The target is a bacterial nucleotidyltransferase, or possibly one domain of it. The site is a largely helical surface with an adjoining loop, and the binder is an 89-residue minibinder that lays two helices against it. All the structures and binding effects described here are predicted by computation, and none has been measured.

Target sequence: MIDISSLKKAAASLERAVSRAKQSPRDTELRDAVIQRFECTYELCWKMLKRQLEAESANPSEIDGLSFKDLLRQGAERGIVRDVEVWFVYRDQRNITAHVYDEKKAASVYQTACQFLEDAQLLLKALEGRQK

Starting binder: SEELARLRSELAEAEGELILTAIAFIRKMRERPTAEVRRIIRRALELLEEVVEIYDDKDMPEEDMKERIRRVLAEIKEVVAEMKELMAQ

Predicted structure:
């Protein structure tokens, strides 16, 4: 059993931010909230995935040493992560916070965050189903 | 310079299209994992990583950066077209 409450809260917060931003698409503060919550929720997704794999592994220290990409691939092998390459796309977007000065880039990250919400919710649902 | 600023704005727009197209492509082609599909996904991901490198590189001489952005823009256009073509059939 792992504690996924922080991820639950973060995903819910991102969902509310996305909903509000879609209702007011010119509000850059709402867009920035989506971007920030995307970054936070993304970090929690891979951290909770790591803890779940450690809990299921006979040798948790092998999980501790995995790269980000290998962690996601193991998650996919166990049916927790879908479309692992989409998660590589999200990782690249998380790494570009210094570029939000460009409106086209900020809009792109926002659109990516909207796509990410669905994959984060699928991951959360898979993690919830594995807690007993 | 004004041209570099324009090229950076074009890159951000092209990257946005590449990102959304790649996500849709990966999702749609999940059931058709041919060697061609895998190659195109790998190429899209490589281009996205190069865009990150461009955003993070503050030291490259301006003319070299303009040429790099022009090349990456052209390659993004080609990959996006390939993905859209395959998704159509």
């Amino acid at each position: 059993m792992i504690d996924i409450s922080s991820l639950k809260k973060a995903a819910a917060s991102l969902e509310r931010a996305v909903s509000r931003a879609k209702q007011s698409p010119r509000d850059t503060e709402l867009r920035d909230a989506v971007i920030q919550r995307f970054e936070c929720t993304y970090e929690l997704c891979w951290k909770m995935l790591k803890r779940q794999l450690e809990a299921e592994s006979a040798n948790p220290s092998e999980i501790d040493g995995l790269s980000f990409k290998d962690l996601l691939r193991q998650g996919a092998e166990r049916g927790i992560v879908r479309d692992v390459e989409v998660w590589f796309v999200y990782r690249d977007q998380r790494n570009i916070t210094a570029h939000v000065y460009d409106e086209k880039k900020a809009a792109s990250v926002y659109q990516t965050a909207c796509q990410f919400l669905e994959d984060a919710q699928l991951l959360l649902k898979a993690l919830e189903g594995r807690q007993k | 310079s004004e041209e570099l600023a324009r090229l950076r704005s074009e890159l951000a727009e092209a990257e946005g299209e590449l990102i959304l197209t790649a996500i849709a492509f990966i999702r749609k082609m999940r059931e058709r994992p041919t060697a061609e599909v895998r190659r195109i996904i790998r190429r899209a991901l490589e281009l996205l990583e190069e865009v990150v490198e461009i955003y993070d590189d503050k030291d490259m001489p301006e003319e070299d950066m303009k040429e790099r952005i022009r090349r990456v823009l052209a390659e993004i256009k080609e990959v996006v077209a390939e993905m859209k073509e395959l998704m159509a059939q």

Each step changes the binder and is judged against the best design so far, initially this starting sequence.

## Step 1: Position 20

Would changing leucine 20 to valine count as affinity maturation?

Prediction: No, it erodes the modelled affinity. Leu20, on the binder's first helix, rests against the target's Gln111. Valine is a carbon shorter and hardly reaches that residue, so the loss of packing is the likely cost. Leucine stays.

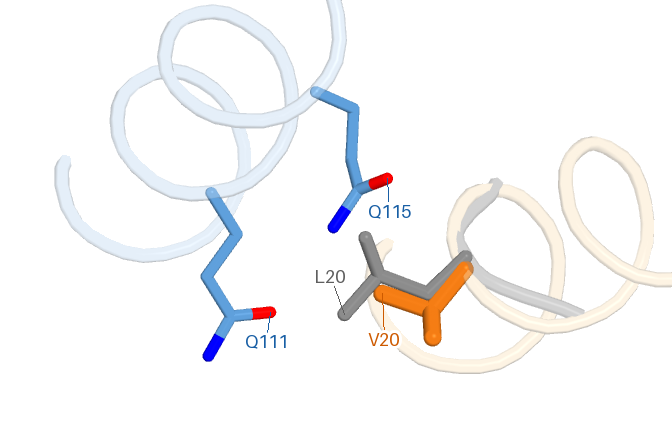
Leucine 20 to valine near target Gln111 and Gln115, with the old side chain gray, the new one orange and target residues blue, as in all the close-ups. Here and below, any dashes link polar atoms that lie close in one sampled model; the text counts only contacts that most of the models share.

## Step 2: Position 27

Does arginine 27 to asparagine improve binding, or is it a liability?

Prediction: It is expected to be a severe liability. From the first helix, Arg27 forms salt bridges with the target's Glu118 and Asp119 and hydrogen-bonds to both the side chain and backbone of Gln115. Short, neutral asparagine only grazes target Arg82, Asp83 and Gln115. Distant contacts go too, including the hydrogen bond from binder Glu15 to target Gln93, which suggests that arginine anchors the whole helix. It is retained.

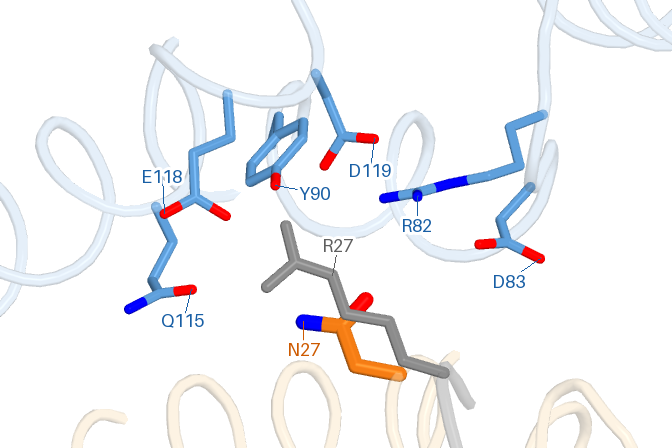
Arginine 27 to asparagine, with target residues including Gln115, Glu118 and Asp119.

## Step 3: Position 16

If glycine 16 to alanine were the only difference, would binding remain the same?

Prediction: Yes, computed binding stays about the same. Gly16, in the first helix, makes scant contact with the target's Ser108, and alanine's methyl group settles against it. Alanine also generally favors helices, but neither advantage registers, and the substitution is not kept.

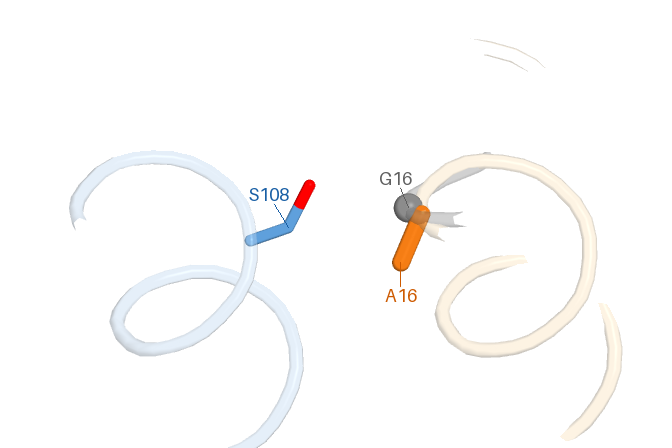
Glycine 16 to alanine beside target Ser108.

## Step 4: Positions 12 and 16

Compare a variant carrying alanine 12 to valine and glycine 16 to glutamine with the best design so far: which binds more tightly?

Prediction: The variant is predicted to bind more tightly. On the first helix, Ala12 packs against the target's Lys104, while the bulkier valine reaches Lys105 as well. Gln16 lies against target Ser108, which glycine scarcely met. Fuller packing may explain the gain, though neither substitution can be credited alone. Both are carried forward.

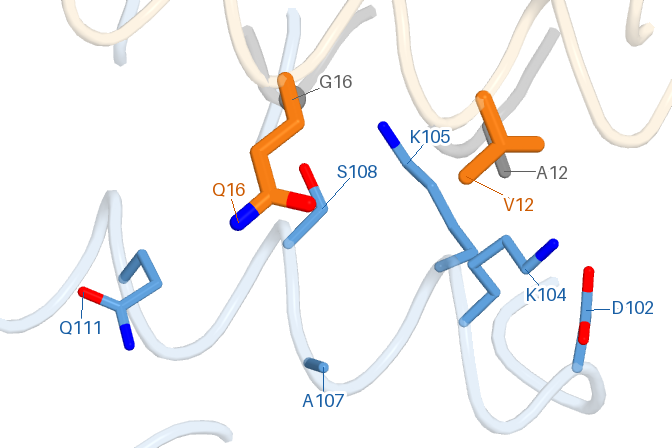
Alanine 12 to valine and glycine 16 to glutamine, with target residues including Lys104, Lys105 and Ser108.

## Step 5: Positions 19 and 27

Would isoleucine 19 to valine, together with arginine 27 to tyrosine, mature affinity?

Prediction: No, computed affinity falls. Ile19, in the first helix, packs against the target's Val89, Gln93 and Thr112, and valine keeps only Gln93. Tyr27 leans on target Asp83 and Val86 and hydrogen-bonds to Tyr90 and Asp119, but gives up arginine's salt bridges and bonds to Gln115. Losing that charge is a plausible cause given step 2, although the two effects cannot be separated. Neither substitution is kept.

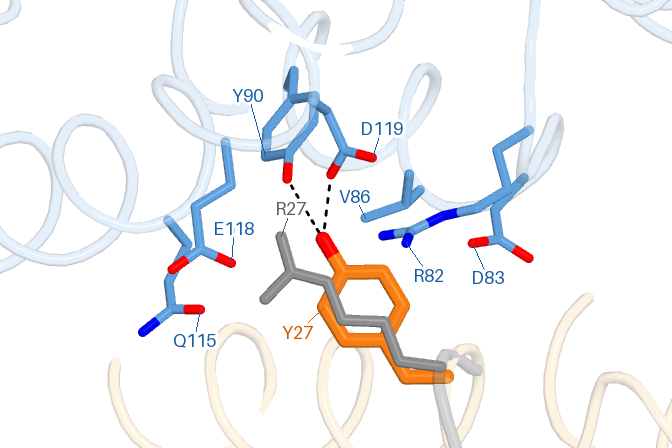
Arginine 27 to tyrosine, with target residues including Asp83, Val86, Tyr90 and Asp119.

## Step 6: Position 19

Is isoleucine 19 to alanine a help to binding, or a liability?

Prediction: It improves modelled binding. Alanine only brushes the target's Val89, Gln93 and Thr112, where isoleucine packed, so direct contact does not explain the gain. Nearby, binder Glu15 trades its salt bridge with target Lys105 for a hydrogen bond to Ser108 and packing against Ile96, while binder Glu49 loses its salt bridge to target Lys69. Perhaps the smaller side chain lets the helix seat more comfortably. Ala19 joins the best design so far.

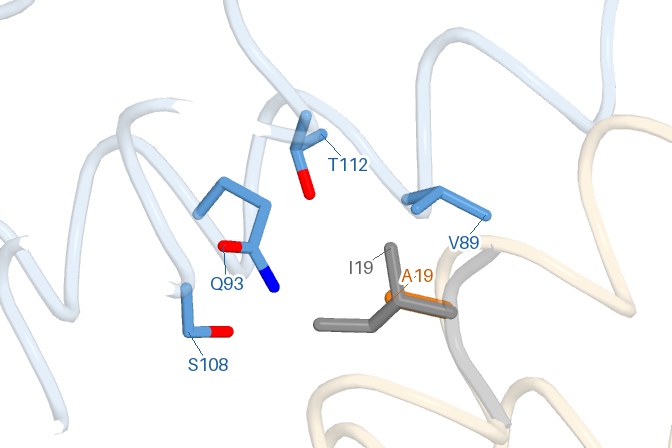
Isoleucine 19 to alanine, facing target Val89, Gln93, Ser108 and Thr112.

## Step 7: Position 13

With glutamate 13 to glycine as the sole change, would binding hold steady?

Prediction: Yes, it is expected to hold roughly steady. Glu13, on the first helix, forms a salt bridge with the target's Lys104, whereas glycine makes no lasting contact. This bridge seems dispensable, as is common when water competes for the charges. With nothing gained, glutamate stays.

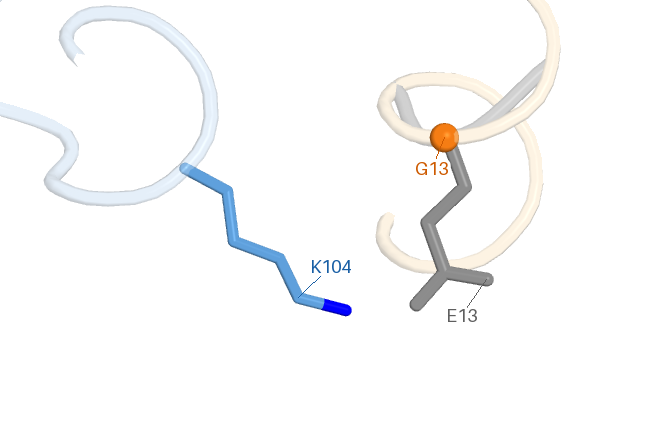
Glutamate 13 to glycine near target Lys104.

## Step 8: Position 30

Which binds more tightly, the arginine 30 to asparagine variant or the best design so far?

Prediction: Neither; they look equivalent in the models. Arg30, in a binder loop, forms a salt bridge with the target's Asp83 but also presses against the like-charged Arg82. Asparagine exchanges both for a hydrogen bond to target Glu85. Shedding an attraction and a repulsion together may even out, and arginine remains.

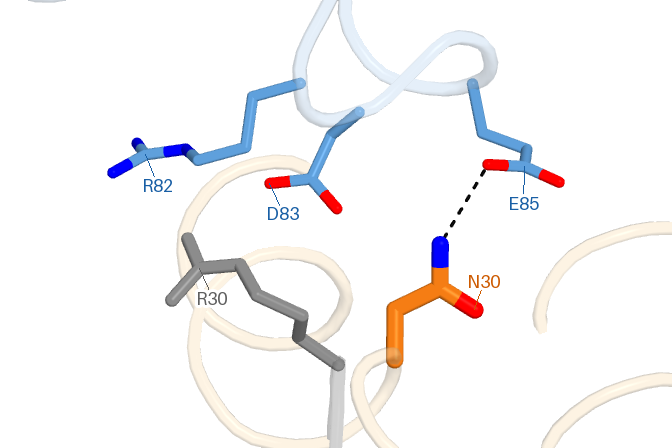
Arginine 30 to asparagine, with target Arg82, Asp83 and Glu85.

## Step 9: Position 41

Would isoleucine 41 to leucine be an affinity-maturing change?

Prediction: No, predicted affinity stays flat. On the binder's second helix, either isomer packs against the target's Glu85, so the branching seems unimportant. Binder Ile23 picks up contact with target Val86 to no evident benefit. Isoleucine stays.

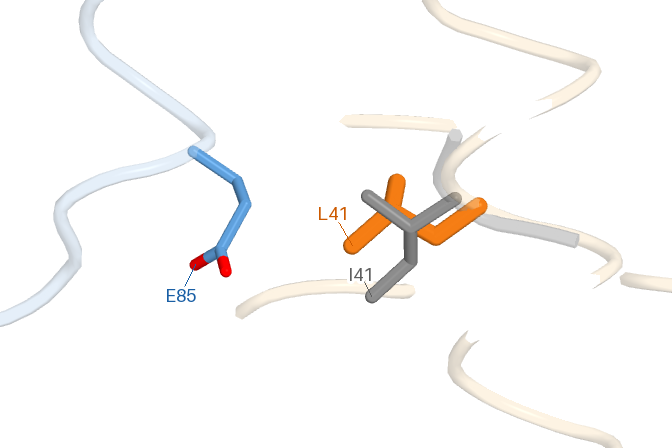
Isoleucine 41 to leucine beside target Glu85.

## Step 10: Positions 20 and 56

Do leucine 20 to glutamine and aspartate 56 to valine improve binding, or are they a liability?

Prediction: Together they are a predicted liability. Polar Gln20 only skims the target's Gln111 and Gln115, giving up leucine's packing. On the second helix, Asp56 hydrogen-bonds to target His99, while valine can only rest against it. Binder Arg27 also loses a hydrogen bond to target Gln115. Either substitution could be responsible, and both are dropped.

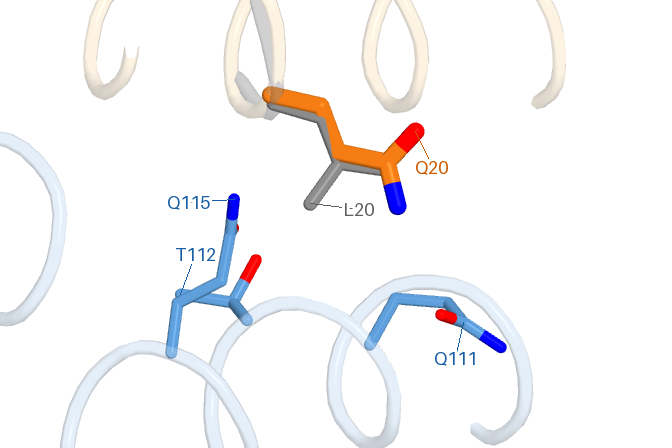
Leucine 20 to glutamine, with target Gln111, Thr112 and Gln115.

## Step 11: Position 45

If only leucine 45 to isoleucine were introduced, would binding be unchanged?

Prediction: Yes, computed binding is much the same. Both side chains pack from the second helix against the target's Glu85 and Phe88, apparently offering similar nonpolar bulk. Further along, binder Val52 shifts from target Asp92 to Asn95. Leucine is retained.

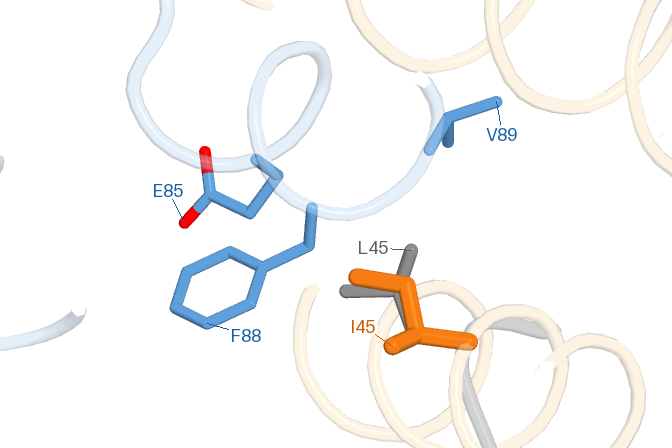
Leucine 45 to isoleucine, with target Glu85, Phe88 and Val89.

## Step 12: Position 13

Set the glutamate 13 to aspartate variant beside the best design so far: which is the tighter binder?

Prediction: Neither is predicted to have a clear edge. The shorter acid keeps the salt bridge to the target's Lys104, and binder Ser9 gains a backbone hydrogen bond with that residue. Since glycine was tolerated too, position 13 appears permissive. Glutamate stays.

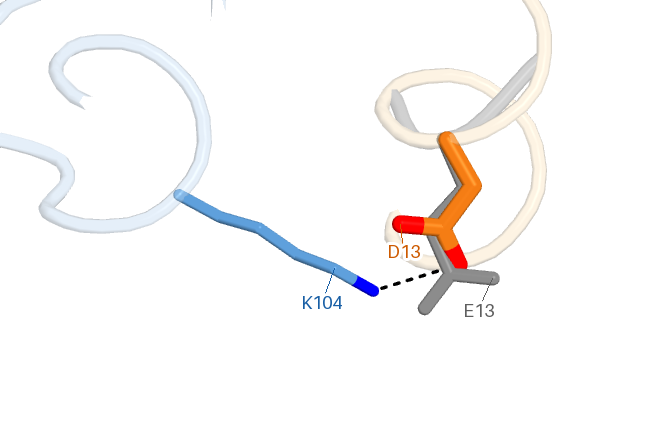
Glutamate 13 to aspartate near target Lys104.

## Step 13: Positions 16 and 19

Would glutamine 16 to glutamate with alanine 19 to isoleucine mature affinity?

Prediction: No, the pair erodes predicted affinity. Glu16 packs against the target's Ser108 as glutamine did, and Ile19 regains its contacts with Val89, Gln93 and Thr112. Binder Glu15 leaves target Ile96 and Ser108 and returns to Lys105. This largely undoes step 6, which points to isoleucine, though the new charge may contribute. Gln16 and Ala19 remain.

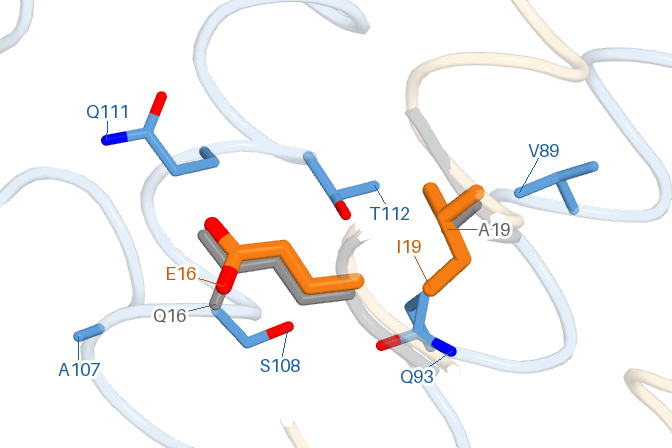
Glutamine 16 to glutamate and alanine 19 to isoleucine, with target residues including Val89, Gln93, Ser108 and Thr112.

## Step 14: Positions 12 and 16

Do valine 12 to alanine and glutamine 16 to glycine help binding, or hinder it?

Prediction: Neither; the modelled effect is about neutral. Ala12 keeps the target's Lys104 but loses Lys105, and Gly16 all but lets go of Ser108. These are the starting residues, so the advantage seen in step 4 is not evident with Ala19 present. Gains apparently need not add up. Val12 and Gln16 stay.

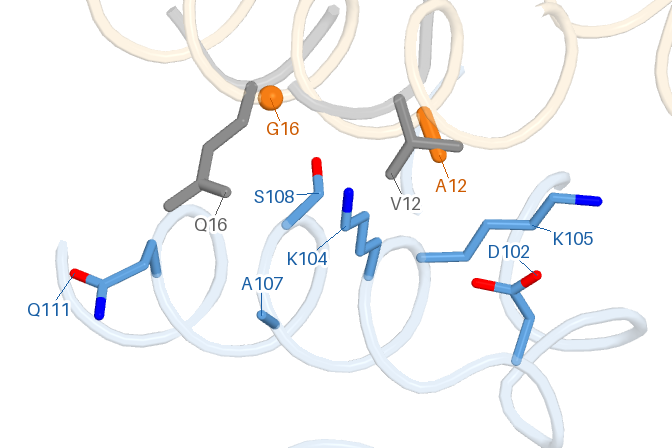
Valine 12 to alanine and glutamine 16 to glycine, with target residues including Lys104, Lys105 and Ser108.

## Step 15: Positions 20 and 55

If leucine 20 to serine and tyrosine 55 to isoleucine were the only differences, would binding remain the same?

Prediction: No, it is expected to decrease. Ser20 exchanges packing on the target's Gln111 for a backbone hydrogen bond with Gln115, to which binder Arg27 loses a bond. On the second helix, Tyr55 spans target Ile96, His99 and Lys105, but isoleucine misses His99. Both substitutions remove packing, so either may be at fault, and neither is kept.

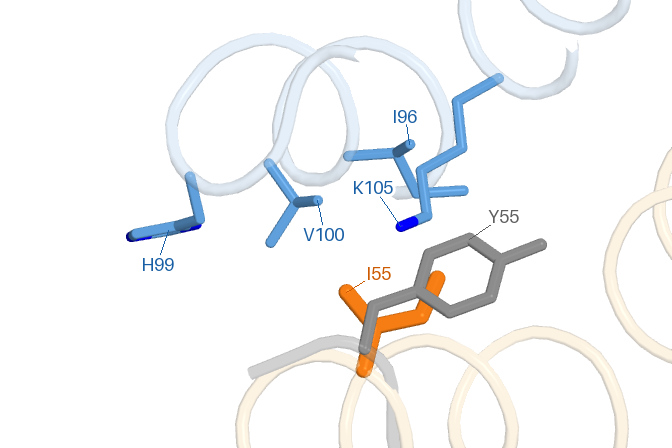
Tyrosine 55 to isoleucine, with target Ile96, His99, Val100 and Lys105.

## Step 16: Position 20

Between the leucine 20 to isoleucine variant and the best design so far, which binds more tightly?

Prediction: Neither; their computed binding is comparable. Isoleucine preserves the packing against the target's Gln111 that valine, glutamine and serine all let slip. Because isoleucine branches like valine, the requirement seems to be enough nonpolar reach rather than one shape. Leucine stays.

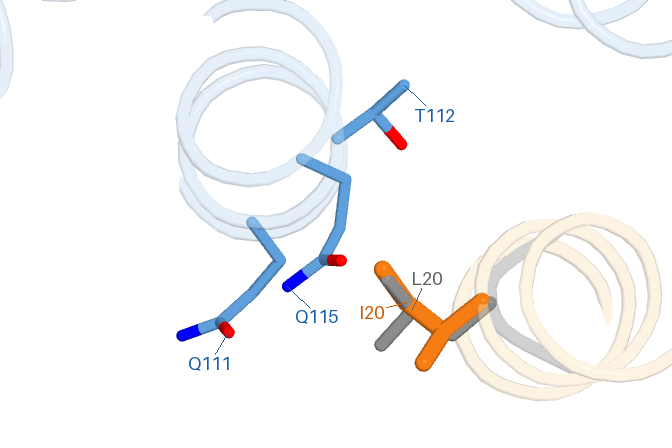
Leucine 20 to isoleucine, with target Gln111, Thr112 and Gln115.

## Step 17: Position 56

Would aspartate 56 to asparagine count as affinity maturation?

Prediction: No, modelled affinity is essentially level. The amide hydrogen-bonds to the target's His99 just as the acid does, suggesting that this contact needs no negative charge. Aspartate is retained.

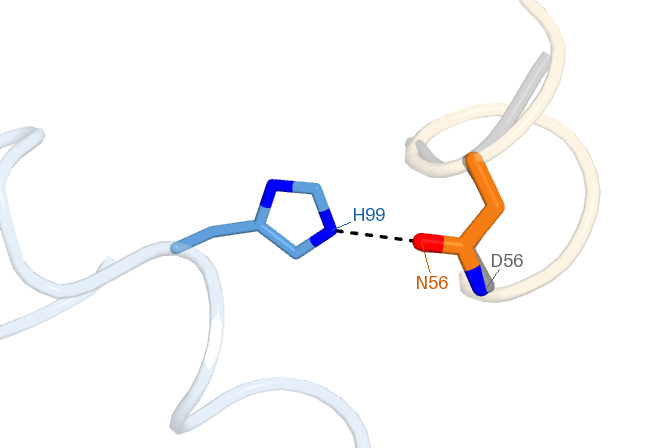
Aspartate 56 to asparagine beside target His99.

## What the target wants

The best design overall comes from step 6 and carries alanine 12 to valine, glycine 16 to glutamine and isoleucine 19 to alanine. It is predicted to bind far better than the starting design, with a confidently modelled interface.

Final binder: SEELARLRSELVEAEQELALTAIAFIRKMRERPTAEVRRIIRRALELLEEVVEIYDDKDMPEEDMKERIRRVLAEIKEVVAEMKELMAQ

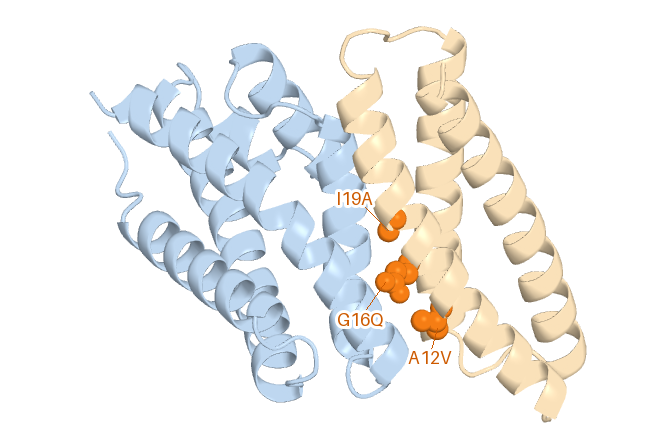
The whole final complex, with the target pale blue, the binder pale orange and the side chains that differ from the start as orange spheres.

The predictions favor a long, positively charged side chain at binder position 27, where arginine reaches the target's Gln115, Glu118 and Asp119. They also favor leucine or isoleucine at 20, against target Gln111, and small alanine at 19, with binder Glu15 bonded to target Gln93 and Ser108. Val12 and Gln16 help as a pair beside Ile19 but look optional beside Ala19.

On the second helix, leucine and isoleucine serve equally at 41 and 45. Tyrosine at 55 and a hydrogen-bonding residue at 56, both meeting target His99, are prudent choices, although the variants lacking them also changed position 20. The salt bridges from binder positions 13 and 30 appear expendable. The predictions argue against giving up Arg27, putting a short or polar residue at 20, or restoring isoleucine's bulk at 19.